Side-chain changes in a nanobody designed against RraB

The starting design is a 118-residue nanobody (VHH) modelled against a sheet of strands and its flanking loops on the ribonuclease E inhibitor RraB from Alphaproteobacteria. All structures are computed, and every gain or loss in binding is likewise a prediction rather than a measurement.

Target sequence: MSLYDENEEVLRRMAAAGDDLGRPRPMDFSHLFPTREGAIAFARRVDAEGFTPVVRPYDKPGLPFDVTVTTAPMLPTCANVTATEQRLATLAAEQGGRPDGWGCFEA

Starting binder: QVQLQESGGGLVQAGGSLRLSCAASAAISSFRTMGWYRQAPGKERAAAAAASVAGTTYAADSVKGRFTISRDNAKNTVYLQMNSLKPEDTAVYYCAATRDWGGPFDYWGQGTQVTVSS

This is the structural model for those sequences.
């Protein structure tokens, strides 16, 4: 199942639970890193692109740093979510990081 | 095992304020989402307010502008400031937390009663 297909299913479930996906909202994307330096470098990079990063310790051997990135309000279409997730994953990979899911609240 | 302990509930007159606290036995930065649910008599438990680890927040329409959620990582505590209270806010309020995006909340407190008299 592709990343697009996985995100489509999540969004379908959100809509079925009553979320109006036509309303923009901030979205949070998480990434895990093996080093603090890599996490900080990724955070600075995405901050320069207009995202809001938060770096925190994470309780996972080998990947003890989390950077959760908040977007400006965006429409949660499957295309937008998947493109954002892939862009951030590419940037994270340059610093040894890996994506670890996304979330948002109802608008 | 993570433990969540609510405090600050009680009896208050309509128009009054209360601040609920939820103390966690683990660092609250280890949770992706923490929030407050409430269950009024005869009703299903529903989300009142929530905050993500990144600082995004949610409030149900019925409490927007009146309830404010905040986090104090140094004290491992999440707060719910409840202003302009109404009798319909009468409920048991539960603190809840999860480590994952999109999943059900994994950890729940035992609840604290808030009663708003008319």
């Amino acid at each position: 199942m592709s990343l697009y297909d996985e995100n489509e299913e999540v969004l379908r479930r959100m809509a079925a639970a009553g979320d109006d996906l036509g309303r923009p909202r901030p979205m949070d994307f998480s990434h895990l890193f093996p080093t603090r330096e890599g996490a900080i470098a990724f955070a600075r990079r995405v901050d320069a692109e207009g995202f809001t990063p938060v770096v925190r310790p994470y309780d996972k051997p080998g990947l003890p740093f989390d950077v959760t990135v908040t977007t400006a309000p965006m429409l949660p279409t499957c295309a937008n979510v998947t493109a954002t997730e892939q862009r951030l994953a590419t940037l994270a990979a340059e610093q040894g990081g890996r994506p670890d899911g996304w979330g948002c609240f109802e608008a | 095992q993570v433990q969540l302990q609510e405090s600050g509930g009680g009896l208050v007159q309509a128009g009054g304020s209360l601040r609920l606290s939820c103390a966690a036995s683990a660092a609250i930065s280890s949770f992706r989402t923490m929030g407050w649910y409430r269950q009024a008599p005869g009703k299903e438990r529903a989300a009142a307010a929530a905050a993500s680890v990144a600082g995004t927040t949610y409030a149900a329409d019925s409490v927007k502008g009146r309830f404010t959620i905040s986090r104090d990582n140094a004290k491992n505590t999440v707060y719910l400031q409840m202003n302009s209270l109404k009798p319909e806010d009468t409920a048991v309020y539960y603190c809840a937390a999860t480590r994952d995006w999109g999943g059900p909340f994994d950890y729940w407190g035992q609840g604290t009663q808030v009663t708003v008299s008319s």

Residues are numbered sequentially along each chain, not by an antibody scheme. In the binder's CDR1, Arg32 forms salt bridges with target Asp66 and Asp100. In CDR2, Ser52 and Thr56 hydrogen-bond to target Asp28, while Val53 and Ala54 rest against target Thr68. Binder Thr33, Ala50, Ser52 and Tyr58 gather around target Phe105. From CDR3, Trp101 lies along target Gly101, Trp102 and Gly103 and hydrogen-bonds to target Ser30. Each round alters the parent sequence, meaning the best design so far, and the residues changed are always the binder's.

In round 1, changing Arg32 to Lys, Ser52 to Thr, Ala54 to Gly and Gly102 to Ser yields a binder predicted to grip the target less firmly than the parent sequence. Lys32 keeps the salt bridges and Thr52 keeps the bond to target Asp28, but Gly54 only grazes target Thr68, and binder Thr56 leaves target Thr70. Looser CDR2 packing may contribute, although no change is isolated. None is kept.

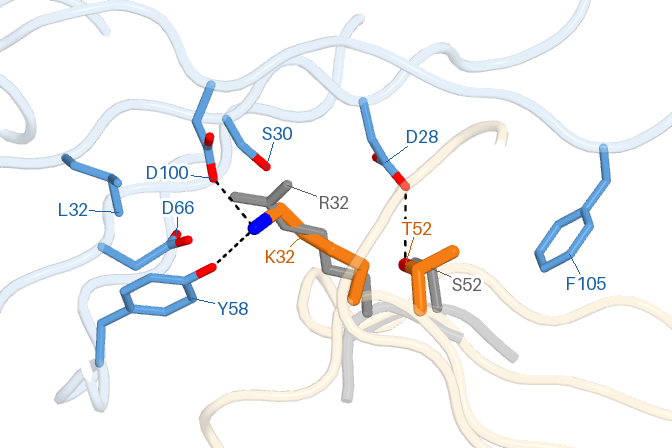
Arg32 to Lys and Ser52 to Thr near target Asp28, Asp66, Asp100 and Phe105, with old side chains gray, new ones orange and target residues blue. Only one of the repeated predictions is pictured each time, with dashes for its possible hydrogen bonds; the discussion ignores those that don't recur across predictions.

Round 2 introduces Ser30 to Gly, Arg32 to Met, Val53 to Ala and Tyr58 to Asp, which sharply lowers predicted affinity. The variant cannot be placed reliably on the target. It lacks the charge that paired with target Asp66 and Asp100, some of the bulk against target Thr68, and the ring against target Phe105. Any of these losses could matter, and the set is discarded.

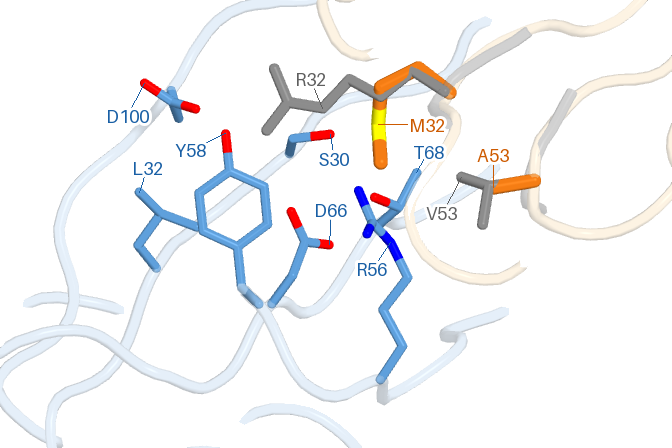
Arg32 to Met and Val53 to Ala, laid onto the earlier pose, near target Arg56, Asp66, Thr68 and Asp100.

In round 3, the affinity of the Thr33 to Ile variant is estimated to be close to that of the parent sequence. Both β-branched side chains lean against target Phe105, suggesting that the threonine hydroxyl is dispensable here. Thr33 stays.

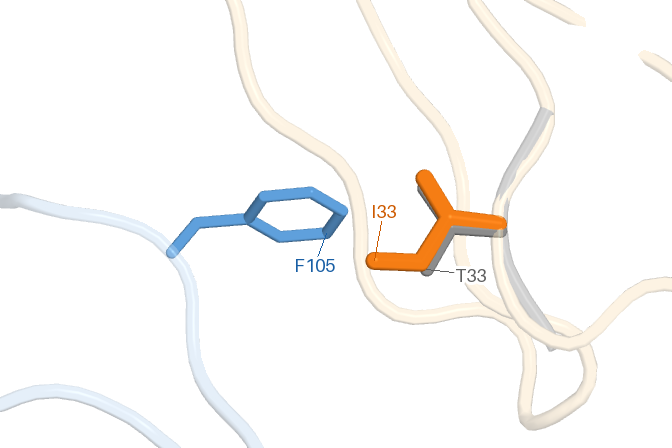
Thr33 to Ile beside target Phe105.

In round 4, the predicted effect of Thr33 to Arg with Ser52 to Asn is a reduction in binding. Both positions lose their hold on target Phe105, and Asn52 no longer hydrogen-bonds to target Asp28. The binder shifts, breaking the salt bridge from its Arg32 to target Asp66. The larger polar side chains may fit poorly beside the ring, and neither is retained.

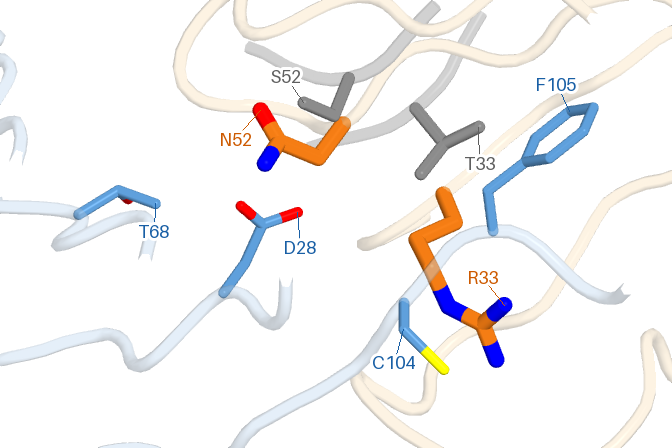
Ser52 to Asn and Thr33 to Arg near target Asp28, Cys104 and Phe105.

In round 5, Ser30 to Asn gives a binder expected to hold the target more firmly. The serine scarcely reaches target Arg56, whereas the longer asparagine meets target Asp59 and hydrogen-bonds to its backbone. This new attachment to a target loop appears to outweigh losses elsewhere, including the bond from binder Arg32 to the backbone of target Asp100. The variant becomes the parent sequence.

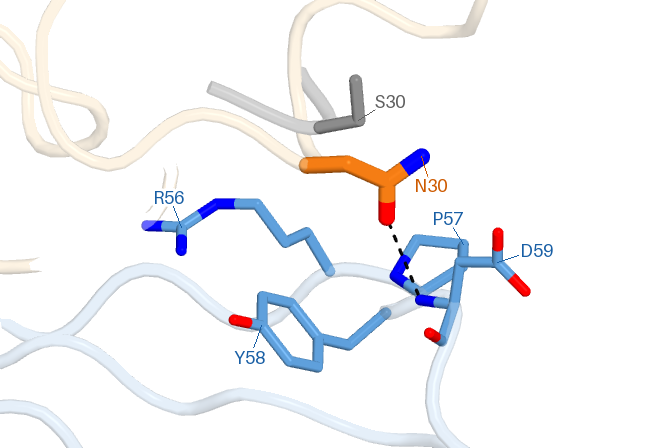
Ser30 to Asn beside target Arg56, Pro57, Tyr58 and Asp59.

Introducing Arg32 to Lys alone in round 6 raises predicted affinity. Arginine lies against target Tyr58 and pairs with target Asp66 and Asp100, while lysine retains just the Asp100 salt bridge. The positive charge is preserved, but the contacts do not explain the gain. Lys32, part of an unfavorable set in round 1, is now carried forward.

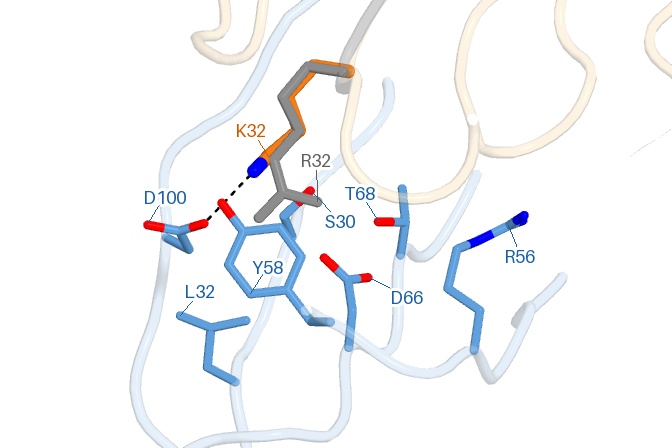
Arg32 to Lys near target Tyr58, Asp66 and Asp100.

Round 7 combines Ala51 to Gly, Val53 to Asn, Ala54 to Thr and Tyr58 to Trp, and affinity is estimated to be far below that of the parent sequence. Asn53 gains a hydrogen bond to target Thr68, and Thr54 bonds to target Asp28 and Thr70. However, binder Ser52 and Thr56 both release Asp28, and Trp58 lacks the tyrosine's bond to target Glu106. The new polar contacts seem to displace more useful ones, so the parent sequence stands.

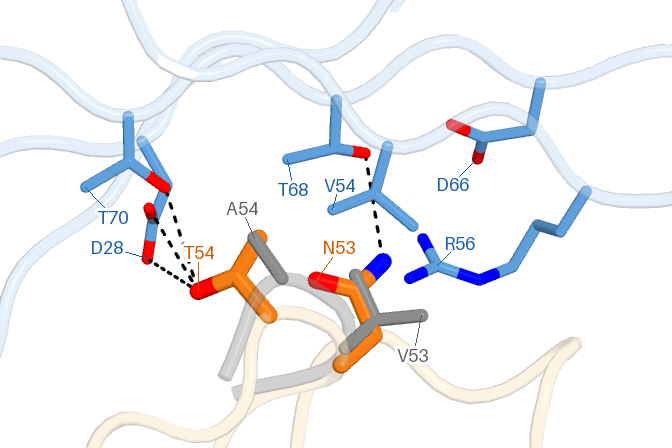
Ala54 to Thr and Val53 to Asn near target Asp28, Arg56, Thr68 and Thr70.

In round 8, the computed effect of Ser52 to His is a large reduction in binding. Histidine still bonds to target Asp28 and extends its contact from target Phe105 to Gly103 and Cys104, but binder Trp101 loses its hydrogen bond to target Ser30. The imidazole plausibly crowds a space better suited to serine, which is kept.

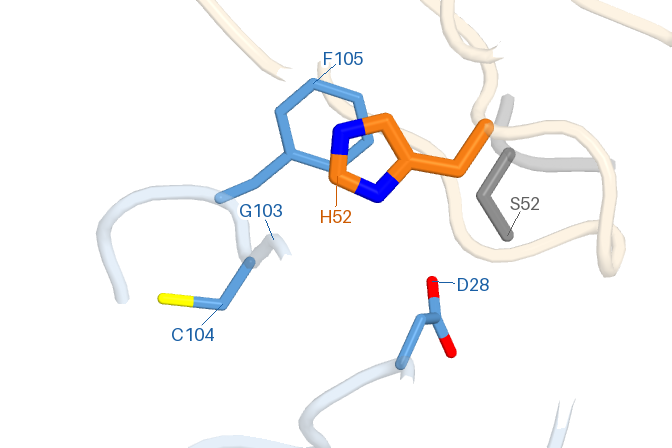
Ser52 to His among target Asp28, Gly103, Cys104 and Phe105.

In round 9, Lys32 to Arg with Ala54 to Gly yields a binder predicted to grip about as firmly as the parent sequence. Arginine adds a salt bridge to target Asp66 and hydrogen bonds to target Ser30 and the Asp100 backbone. Gly54 trades contact with target Thr68 for a backbone bond to target Thr70. The richer network brings no evident advantage, and neither change is adopted.

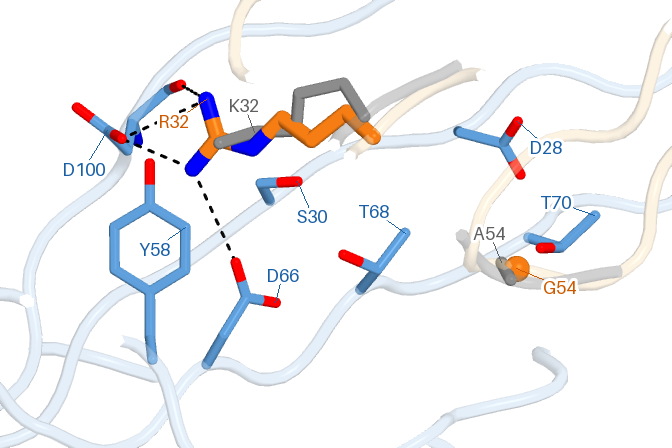
Lys32 to Arg and Ala54 to Gly near target Ser30, Asp66, Thr68, Thr70 and Asp100.

Introducing Lys32 to Phe in round 10 greatly lowers expected affinity, and no dependable bound arrangement emerges. A neutral ring cannot replace the salt bridge to target Asp100, which suggests that this acidic patch needs a positive partner. Lys32 remains.

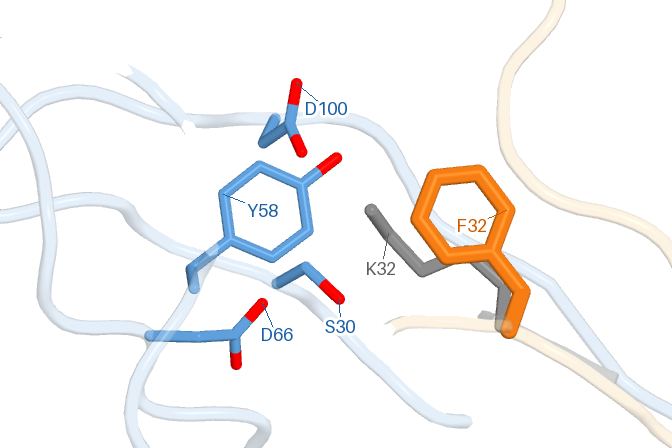
Lys32 to Phe, laid onto the earlier pose, near target Asp66 and Asp100.

The round 11 variant carries Asn30 to Ser, Ala51 to Pro, Thr56 to Val and Trp101 to Gly, and its estimated affinity is much lower than that of the parent sequence. Its position on the target is uncertain. The changes remove the amide that reached target Asp59, a hydroxyl bonded to target Asp28, and the indole covering target Gly101 to Gly103, while proline constrains the CDR2 backbone. Their effects cannot be separated, and all are dropped.

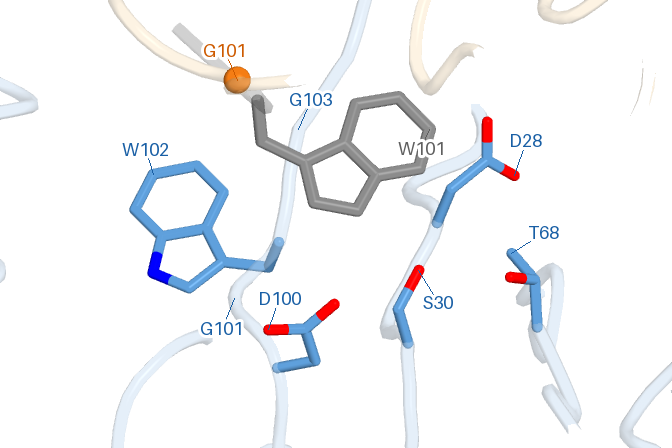
Trp101 to Gly, laid onto the earlier pose, near target Asp28, Ser30, Gly101, Trp102 and Gly103.

In round 12, Thr33 to Tyr with Ala54 to Gly is predicted to reduce binding. Tyr33 still touches target Phe105, and Gly54 again exchanges target Thr68 for a backbone bond to target Thr70. Binder Lys32 even gains a salt bridge to target Asp66. The contacts offer no clear explanation, though tyrosine may be too bulky at position 33. The parent sequence is unchanged.

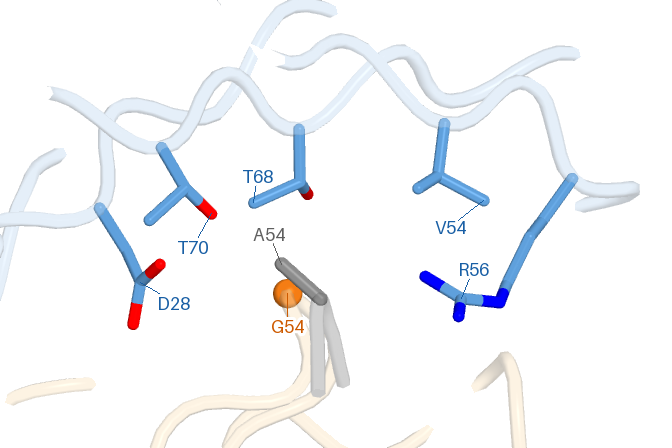
Ala54 to Gly near target Val54, Thr68 and Thr70.

In round 13, changing Thr33 to Val, Thr56 to Asn, Tyr58 to Gly and Phe105 to Pro yields a binder modelled to grip more firmly. Val33 keeps contact with target Phe105, while Asn56 trades a bond to target Asp28 for one to the backbone of target Pro26. Gly58 gives up target Glu106 and most contact with target Phe105, so the tyrosine appears dispensable in this setting. Binder position 105 has no steady contact before or after. No single change can be credited, and all four enter the parent sequence.

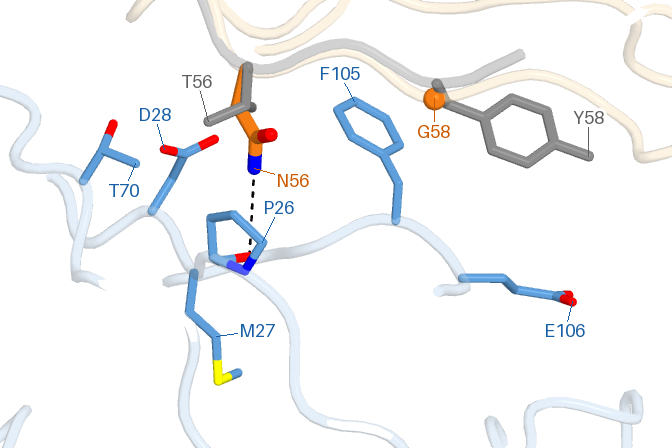
Thr56 to Asn and Tyr58 to Gly near target Pro26, Asp28, Phe105 and Glu106.

Introducing Gly102 to Asn in round 14 leaves predicted affinity about the same. Glycine makes no lasting contact, whereas asparagine touches target Val10 and bonds to the backbone of target Trp102. These gains may merely offset the cost of removing the amide from water. Gly102 is retained.

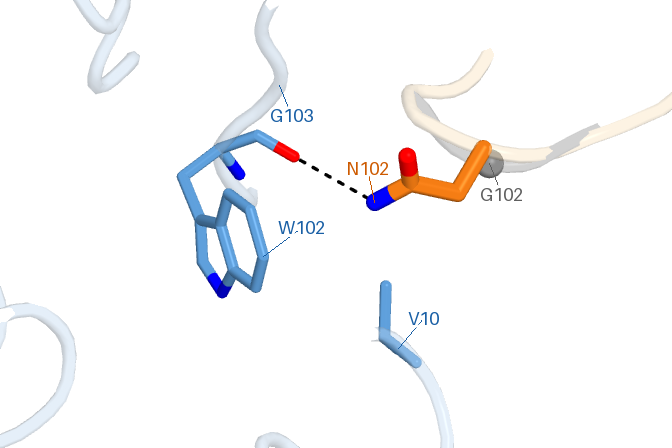
Gly102 to Asn near target Val10, Trp102 and Gly103.

In round 15, the Ser29 to Phe variant is estimated to bind with an affinity similar to that of the parent sequence. Serine rests against target Arg56, which the ring only brushes, and binder Asn30 moves its hydrogen bond from the backbone of target Asp59 to that of Pro57. The extra bulk seems to find little use, and Ser29 stays.

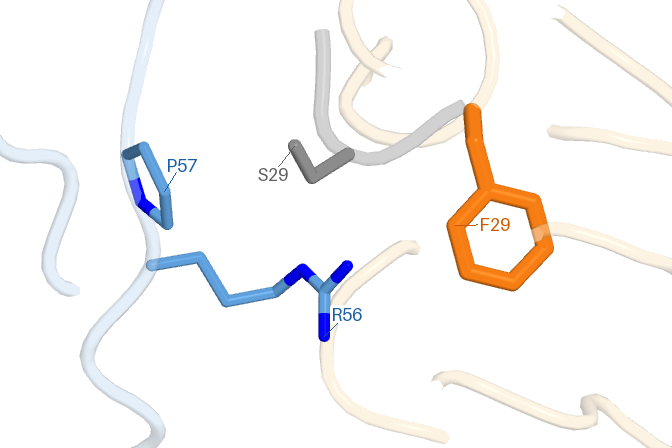
Ser29 to Phe beside target Arg56 and Pro57.

In round 16, the predicted effect of Lys32 to Gly is a large loss of binding. In the current parent sequence, lysine touches target Ser30, bonds to target Tyr58 and pairs with target Asp100, and glycine does none of this. The binder moves, its Asn30 losing the bond to target Asp59 and its Val33 leaving target Phe105. Together with round 10, this points to the positive side chain as an anchor, and it is kept.

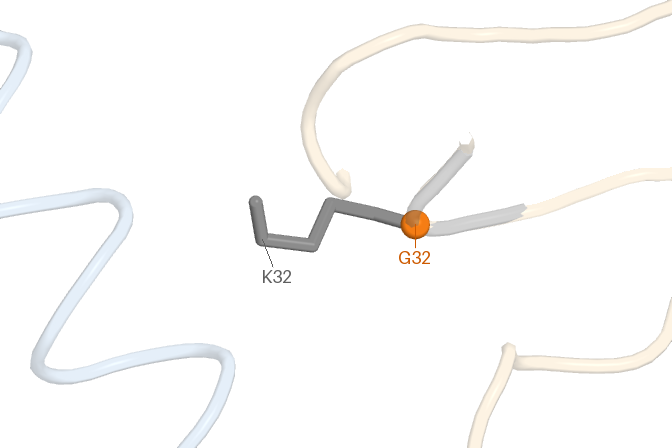
Lys32 to Gly, with the old binder laid onto the new pose and no target residue near enough to be drawn.

In round 17, Gly55 to Asp with Asp100 to Glu produces a binder expected to hold the target more firmly. Position 55, previously without steady contact, now forms a salt bridge with target Arg56, and binder Ser29 gains a bond to the backbone of target Pro57. Glu100, replacing an aspartate that grazed target Tyr58, approaches the like charge of target Asp100. The salt bridge is the likelier source of the gain, though it is not tested alone. Both changes are carried forward.

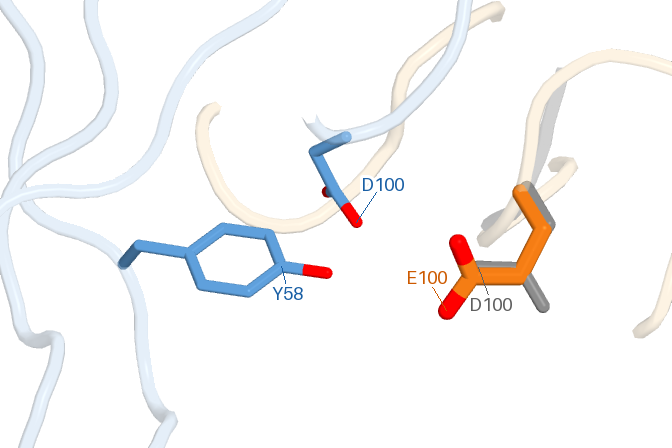
Asp100 to Glu near target Tyr58 and Asp100.

Round 18 introduces Ser29 to Asn, Ala54 to Gly, Thr57 to Asn and Arg99 to Tyr, which lowers predicted affinity. Asn29 loses the bond to target Pro57, Gly54 loosens against target Val54 and Thr68, and Tyr99 lacks the arginine's contacts with target Tyr58. Position 57 stays marginal. Salt bridges from binder Lys32 to target Asp66 and from binder Asp55 to target Arg56 also disappear. The loss may be spread across these sites, and the set is not kept.

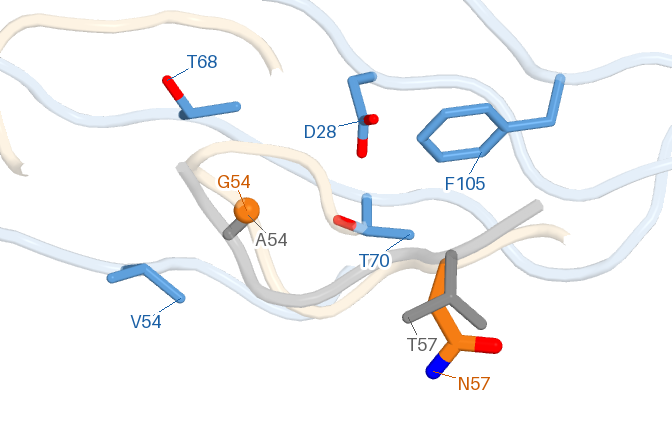
Ala54 to Gly and Thr57 to Asn near target Val54, Thr68, Thr70 and Phe105.

The best design overall is that of round 17, which has a confidently modelled interface and is predicted to bind far better than the start. It carries Asn30, Lys32, Val33, Asp55, Asn56, Gly58, Glu100 and Pro105.

Final binder: QVQLQESGGGLVQAGGSLRLSCAASAAISNFKVMGWYRQAPGKERAAAAAASVADNTGAADSVKGRFTISRDNAKNTVYLQMNSLKPEDTAVYYCAATREWGGPPDYWGQGTQVTVSS

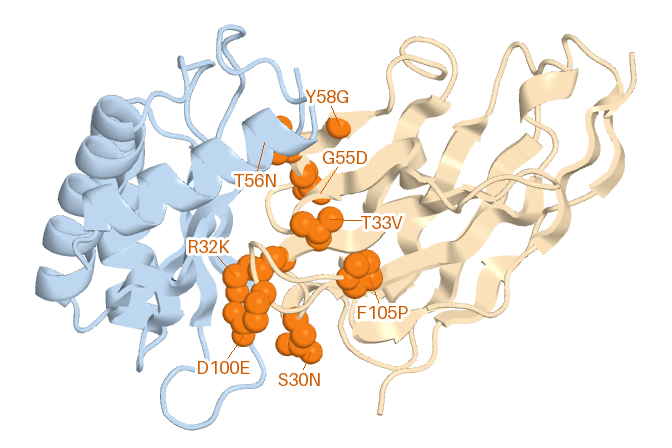
The final complex, with the target pale blue, the binder pale orange and side chains that differ from the start as orange spheres.

Against this target, the predictions favor a positive side chain at binder position 32, preferably lysine, facing target Asp66 and Asp100. They favor asparagine at 30 to reach the target Asp59 backbone, serine at 52 to bond with target Asp28, and a compact β-branched residue at 33 against target Phe105. Asn56 near target Pro26 and Asp28, and Asp55 opposite target Arg56, belong to favored combinations. Trp101 over the glycine-rich target strand, Ala54 against target Thr68 and Arg99 against target Tyr58 appear worth keeping, although none is changed alone. The predictions disfavor an uncharged residue at 32, histidine at 52 and, less certainly, arginine or tyrosine at 33. They also caution against adding contacts that displace the existing hydrogen bonds to target Asp28 and Ser30.